The target is a thioredoxin domain-containing protein from Flavobacteriaceae: MGRIIYTLLLVFSVTLGLHAQQENEVKTDAEKSIWSPTMKAAIEKATTENKPILIYFTGSDWCGPCINLDKNLFHTEKFEEFATENLALYTADFPRNRDLVSKENRKINKELIHRYDQSSFPTIILVDAKGEVLGRKNGAYLPEYYFPFFEKIVSQYK

The starting design is a 65-residue minibinder: GEEEEADEEEKEEDEDDELLYKLRLKALGPGHPEYDKAMKEFRKFLKGYRERKKARKARAARRNQ

Folding the sequences together gives this model.
């Protein structure tokens, strides 16, 4: 009786460990591939795939609410799967450590701040390939408030 | 030249830093516990910013003589 119970628990534990390791590896690779390295690349993807662009305004190494949103929304499997199918993605990051963003992207990110009159973080703006605003959310919300917003814009996108 | 390129790079870095300070202060807001410290840091940055700008203008004027 006791030996069978321990054997079943051991097998269950090994299976869970392997499953968790595999999921982490897949998530990391998918996360790297879905965010465009430049705004130009995001526009090209949006044009080619007929998708809106999500522009994420953040301060990756100083903005507490942004860091929480990264963990609770952008670095989740649900978001990564949704965005892979439906969005082009670009991060307009304003870090204190300049080495986190290329010189060219720092220039573009400043232009995006001015173009969209953005000065609050976190902010997301969904735009078409021409950069016309489809919708925006200023501030940090619970993750469940973002998906109805995304889904409405995506469903109406030509 | 080399001096003019260095001055332009310094100017761009100053402008990037000024933007960053302003963005952080707005995100914190006057009621945040760290606001006064961030504002003090910004005032210190602005003093250096004005001095660097003045020096760049003086160097540019000498280059045009």
């Amino acid at each position: 009786m006791g030996r069978i119970i321990y054997t079943l628990l051991l097998v269950f534990s090994v299976t869970l460990g392997l499953h968790a390791q595999q999921e982490n590896e897949v998530k990391t690779d998918a996360e790297k591939s879905i965010w465009s390295p430049t705004m130009k690349a995001a526009i090209e993807k949006a044009t080619t795939e007929n998708k809106p662009i999500l522009i994420y305004f953040t301060g990756s190494d100083w903005c507490g609410p942004c860091i929480n949103l990264d963990k609770n929304l952008f670095h989740t499997e649900k978001f990564e799967e949704f965005a892979t199918e439906n969005l082009a993605l670009y991060t307009a990051d304003f870090p204190r450590n300049r080495d986190l963003v290329s010189k060219e992207n720092r220039k573009i990110n400043k232009e995006l701040i001015h173009r969209y009159d953005q000065s609050s973080f976190p902010t997301i703006i969904l735009v078409d390939a021409k950069g016309e605003v489809l919708g925006r959310k200023n501030g940090a919300y619970l993750p469940e408030y973002y998906f109805p917003f995304f889904e409405k814009i995506v469903s109406q996108y030509k | 030249g080399e001096e003019e390129e260095a001055d332009e790079e310094e100017k761009e870095e100053d402008e990037d830093d000024e933007l960053l300070y302003k963005l952080r202060l707005k995100a914190l807001g006057p009621g945040h516990p760290e606001y006064d410290k961030a504002m003090k840091e910004f005032r210190k940055f602005l003093k250096g910013y004005r001095e660097r700008k003045k020096a760049r203008k003086a160097r540019a004027a000498r280059r045009n003589q």

On the target, loops present the aromatic residues Trp62, Phe94 and Phe121 alongside Pro95, Arg96, Ser119 and Ser120. Helices add Ile113 and the basic residues Arg98, Lys103, Arg106 and Lys110. The binder meets this site mainly through helix 1.

All structures and binding changes described here are computational predictions, not experimental observations. Each round edits the incumbent, the best design so far, and is judged against it.

## Round 1: Asp17Glu

For Asp17Glu, predicted binding to the target is lower. Either acid forms a salt bridge with target Arg98, but in the variant binder Glu13 stops resting against that arginine. The extra methylene may disturb how the two acids share it. The starting design remains the incumbent.

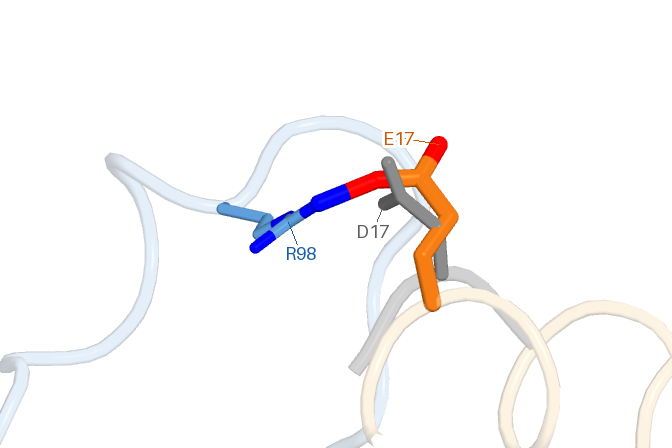
Asp17Glu beside target Arg98, with the old side chain in gray, the new one in orange and the target in blue. These views use one predicted model apiece and draw its polar contacts as dashes; only those that persist from model to model count as bonds in the text.

## Round 2: Asp16Leu

Asp16Leu amounts to a large predicted setback and is dropped. The aspartate pairs with target Lys110, whereas the variant cannot be placed reliably on the target. A hydrophobic side chain probably suits this charged patch poorly.

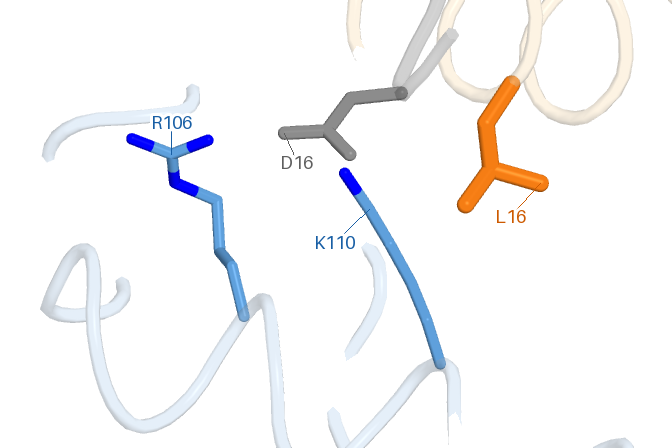
Asp16Leu with target Arg106 and Lys110.

## Round 3: Glu9Asn, Lys26Leu

On Glu9Asn with Lys26Leu, the computed verdict is an impaired binder. In the incumbent, Glu9 pairs with target Lys103 and Lys26 hydrogen-bonds to target Ser119. The variant's pose is uncertain, but asparagine lacks the charge and leucine the side-chain donor, so either loss could contribute. Neither edit is kept.

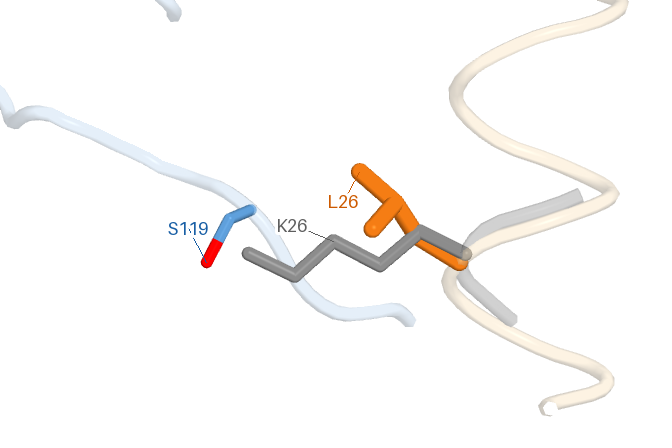
Lys26Leu with target Ser119.

## Round 4: Ala27Asn

Ala27Asn is expected to leave the binder better able to bind the target. Alanine touches only target Trp62. Asparagine keeps that contact, reaches target Ser120 and Phe121, and hydrogen-bonds to the backbone of Ser119 and Phe121. Anchoring this loop with an amide appears to outweigh the loss of packing between binder Glu13 and target Arg98. The variant becomes the incumbent.

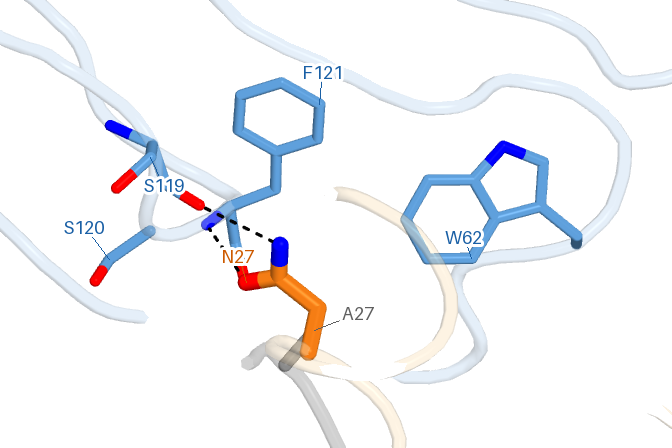
Ala27Asn among target Trp62, Ser119, Ser120 and Phe121.

## Round 5: Asp16Tyr, Asn27Gln

As for Asp16Tyr with Asn27Gln, the binder ends up with worse modelled binding. Tyr16 trades the salt bridge to target Lys110 for contact with Arg98 and Arg106 and a hydrogen bond to the Pro95 backbone. Gln27 still bonds to the backbone of target Phe121 but loses Ser119, suggesting that the longer amide fits less well. The two effects cannot be separated, and the incumbent stands.

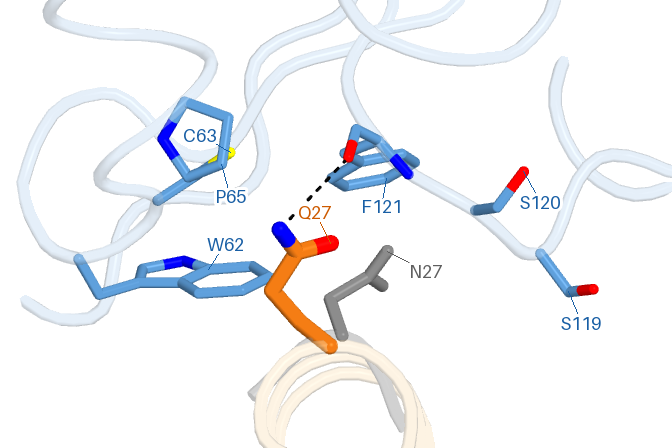
Asn27Gln with target residues including Trp62, Ser119 and Phe121.

## Round 6: Asp17Gln, Leu23Ala, Lys26Leu

For Asp17Gln, Leu23Ala and Lys26Leu together, predicted binding is far lower. Gln17 gives up the salt bridge to target Arg98, Ala23 reaches target Phe121 but no longer Phe94 or Ser119, and Leu26 loses the hydrogen bond to that serine. The polar and hydrophobic losses probably add up, and all three edits are discarded.

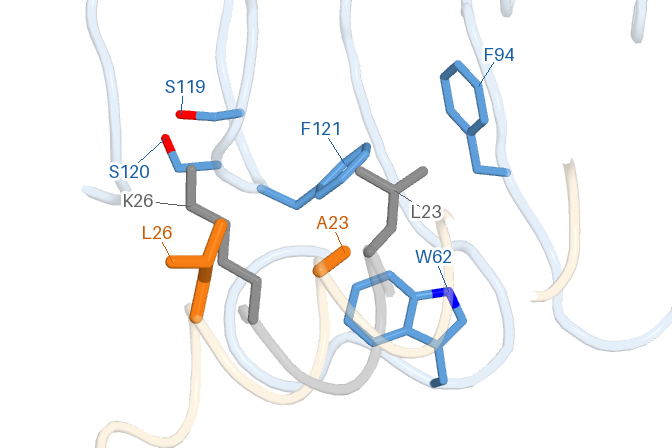
Leu23Ala and Lys26Leu with target Trp62, Phe94, Ser119, Ser120 and Phe121.

## Round 7: Asp17Lys, Arg24Met, Asp36Lys

On Asp17Lys, Arg24Met and Asp36Lys, the computed verdict is an improved binder. Met24 keeps the packing against target Trp62 and Arg96 while removing a positive charge near the latter. Lys17, however, replaces a salt bridge to target Arg98 with a like charge, and position 36 in helix 2 makes no lasting contact either way. Binder Glu13 and Glu34 gain salt bridges to target Arg98 and Arg96, respectively, which may compensate. No single edit can be credited, and all three carry forward.

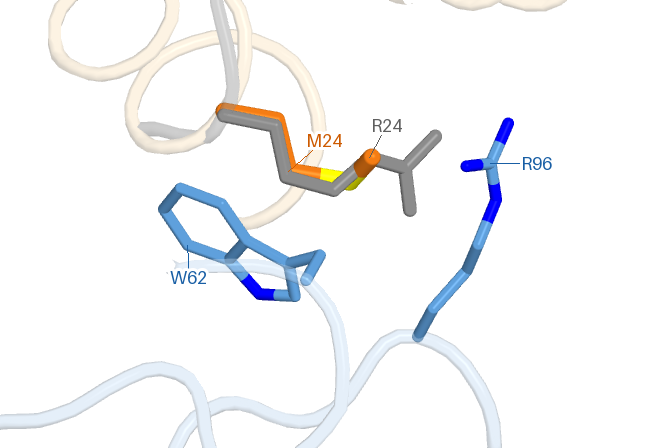
Arg24Met with target Trp62 and Arg96.

## Round 8: Lys17Asp, Leu20Val

Lys17Asp with Leu20Val is expected to strengthen binding. Asp17 restores the salt bridge to target Arg98, while the smaller Val20 keeps target Phe94 and releases Pro95 and Arg98. Binder Glu12 and Asp16 gain salt bridges to target Lys103 and Arg106, respectively, although binder Glu34 loses its link to Arg96. Better charge pairing along helix 1 is a plausible cause, and both edits enter the incumbent.

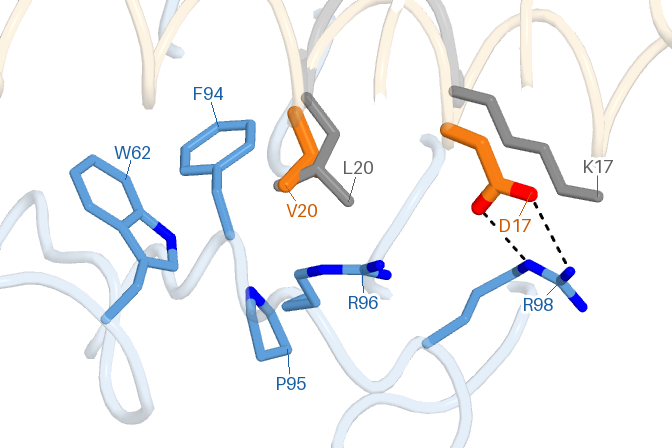
Leu20Val and Lys17Asp with target Trp62, Phe94, Pro95, Arg96 and Arg98.

## Round 9: Glu13Trp

With Glu13Trp, the binder ends up with far worse predicted binding. Glutamate lies against target Arg98 and pairs with its charge, whereas tryptophan finds no stable partner. Binder Asp14 picks up Arg98, apparently without making up the loss, and binder Glu12 parts from target Lys103. The incumbent keeps Glu13.

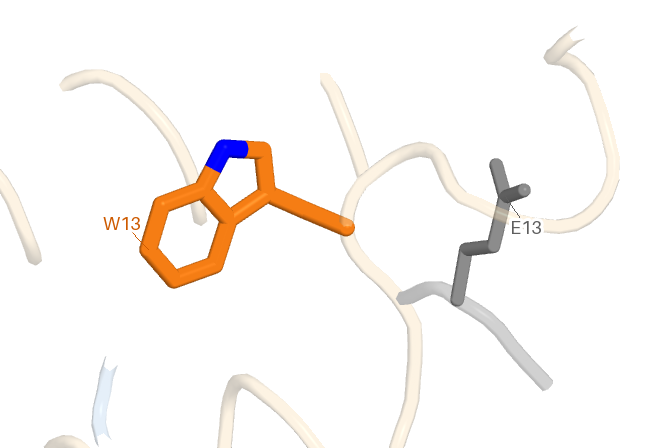
Glu13Trp, with the old binder laid onto the new pose and no target residue near enough to draw.

## Round 10: Val20Glu, Tyr21Glu, Asn27Leu

For Val20Glu, Tyr21Glu and Asn27Leu, computed binding is much lower, and the edits are dropped. No dependable pose emerges, so any explanation rests on the old contacts. Glu20 would put a charge against target Phe94, and the Leu27 side chain cannot hydrogen-bond to the target backbone. Binder Tyr21 only grazes target Arg96 to begin with.

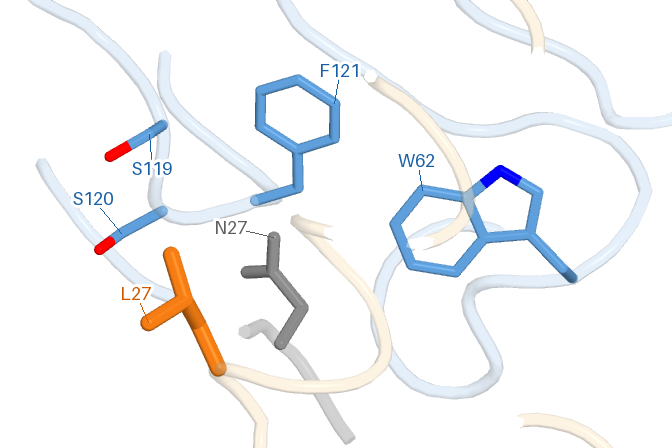
Asn27Leu laid onto the earlier design's pose, with target Trp62, Ser119, Ser120 and Phe121.

## Round 11: Ala6Glu, Asp17Lys, Val20Leu

Ala6Glu, Asp17Lys and Val20Leu add up to a predicted setback. Position 6 has no steady contact before or after, and the other edits reverse round 8. Leu20 reaches target Arg98 again, but Lys17 forfeits the salt bridge to it, and binder Glu12 loses target Lys103. This again suggests that charge pairing matters. The incumbent holds.

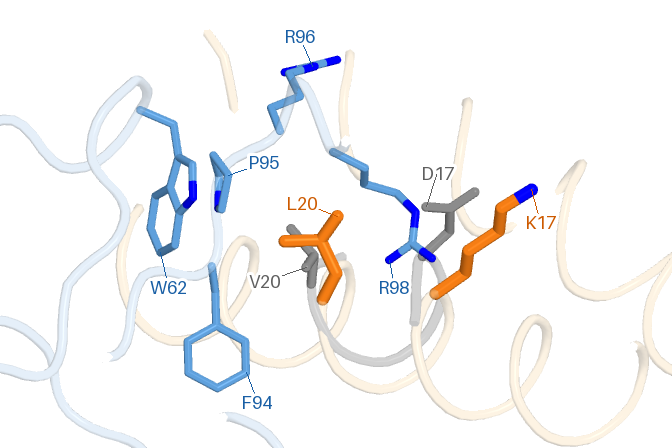
Val20Leu and Asp17Lys with target Trp62, Phe94, Pro95, Arg96 and Arg98.

## Round 12: Met24Arg

On Met24Arg, the computed verdict is a roughly equivalent binder, so Met24 stays. Both side chains lie against target Trp62 and Arg96, and the like charge beside Arg96 seems to cost little. In this background, at least, methionine alone does not reproduce the gain of round 7.

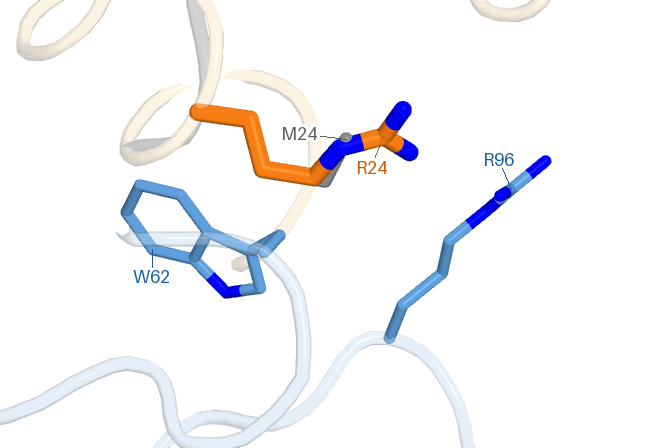
Met24Arg with target Trp62 and Arg96.

## Round 13: Glu13Ser, Asp17Ser, Asn27Gly

Glu13Ser, Asp17Ser and Asn27Gly are expected to leave the binder far less able to bind. The serines scarcely reach target Arg98, which pairs with binder Asp16 instead. Gly27 loses the hydrogen bonds to the target loop, and binder Leu23 slips from target Trp62 and Ser119. Both the charged and aromatic regions appear to suffer, and no edit is kept.

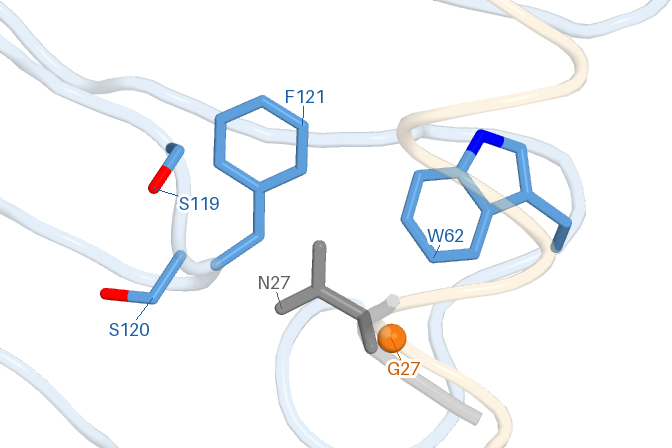
Asn27Gly with target Trp62, Ser119, Ser120 and Phe121.

## Round 14: Val20Asp, Lys26Asn, Asn27Trp

As for Val20Asp, Lys26Asn and Asn27Trp, modelled binding ends up far worse. The variant has no trustworthy placement, so the causes are conjectural. Asp20 would bring charge to target Phe94, Asn26 may fall short of target Ser119, and Trp27 may be too bulky for the space the amide fills. The incumbent is unchanged.

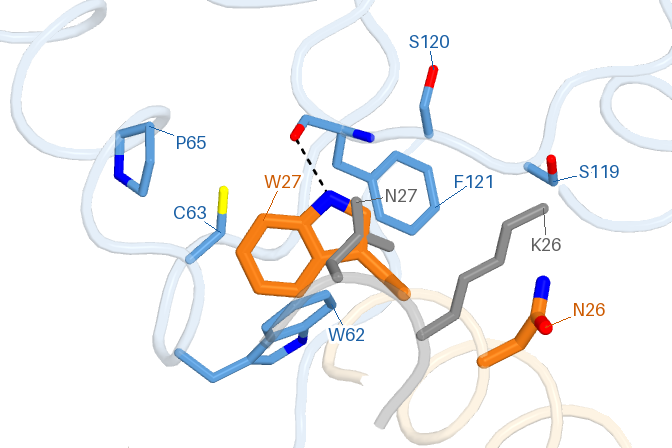
Asn27Trp and Lys26Asn with target residues including Trp62, Ser119 and Phe121.

## Round 15: Lys36Asp

For Lys36Asp, predicted binding is essentially steady. Neither residue engages the target consistently from helix 2, so charge here seems unimportant, and the source of the round 7 gain remains unresolved. The incumbent retains Lys36.

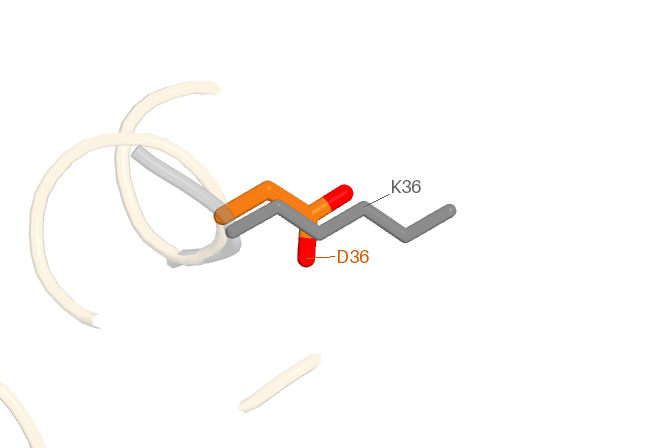
Lys36Asp, with no target residue near enough to draw.

## Round 16: Asp17Gln, Leu23Phe

Asp17Gln with Leu23Phe is a predicted setback and is not adopted. Gln17 exchanges the salt bridge to target Arg98 for a hydrogen bond to the Arg96 backbone. Phe23 touches the same residues as leucine, but binder Asn27 loses packing against target Phe121, and binder Glu12 loses target Lys103. Missing charge, added bulk or both may be responsible.

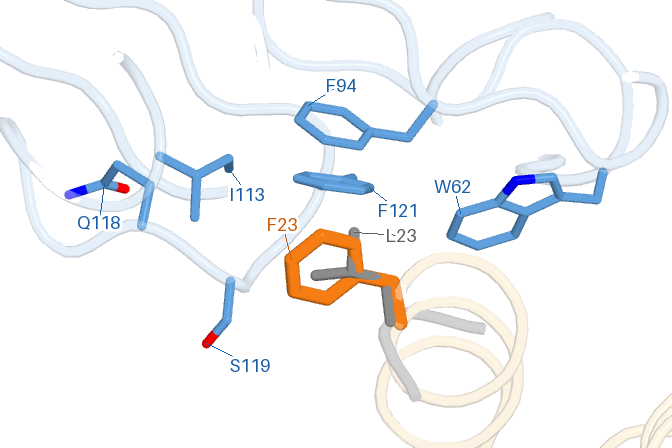
Leu23Phe with target residues including Trp62, Phe94, Ile113 and Phe121.

## Round 17: Asp16Asn, Leu19Tyr

On Asp16Asn with Leu19Tyr, the computed verdict is a comparable binder, and the incumbent stays. Tyr19 preserves leucine's contacts with target Phe94 and Lys110. Asn16 still touches target Arg106 but loses the salt bridges to it and Lys110. Binder Glu12 shifts its salt bridge from target Lys103 to Arg106, possibly offsetting that loss.

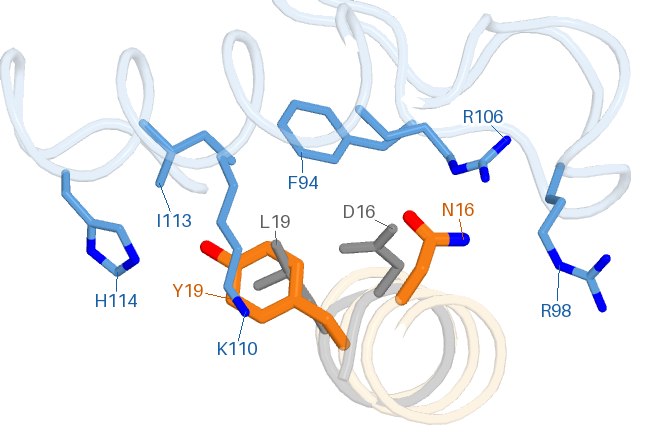
Leu19Tyr and Asp16Asn with target residues including Phe94, Arg106 and Lys110.

## The overall design and the target's preferences

The best design is the incumbent from round 8: GEEEEADEEEKEEDEDDELVYKLMLKNLGPGHPEYKKAMKEFRKFLKGYRERKKARKARAARRNQ

It differs from the start by Leu20Val, Arg24Met, Ala27Asn and Asp36Lys, and is predicted to bind far better, through a confidently modelled interface.

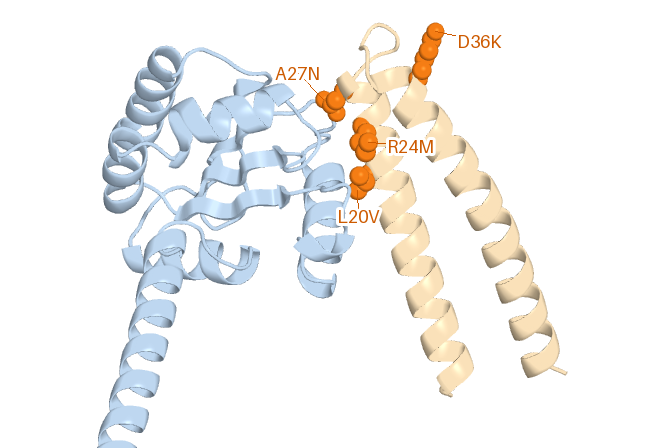
The final complex, with the target in pale blue, the binder in pale orange and side chains that differ from the start as orange spheres.

The predictions favor a helix with acidic, hydrophobic and hydrogen-bonding stretches in succession. Binder Glu13 and Asp17 hold target Arg98, with aspartate preferred to glutamate at 17. Binder Glu12 and Asp16 meet target Lys103, Arg106 and Lys110, though a small neutral polar residue may suffice at 16. From helix 2, Glu41 pairs with target Arg96.

Binder Leu19, Val20 and Leu23 cover target Phe94, and Leu23 extends to Trp62, Ile113 and Phe121. Beyond them, binder Lys26 bonds to target Ser119, and Asn27, the only gain isolated to one edit, offers a short amide to the loop backbone.

There appears to be room for tyrosine at binder position 19, arginine at 24 and either charge at 36. The predictions disfavor tryptophan at 13 and leucine at 16. On the less direct evidence of combined edits, they also disfavor acids at 20, shrinking or enlarging Leu23, and replacing Lys26 or Asn27.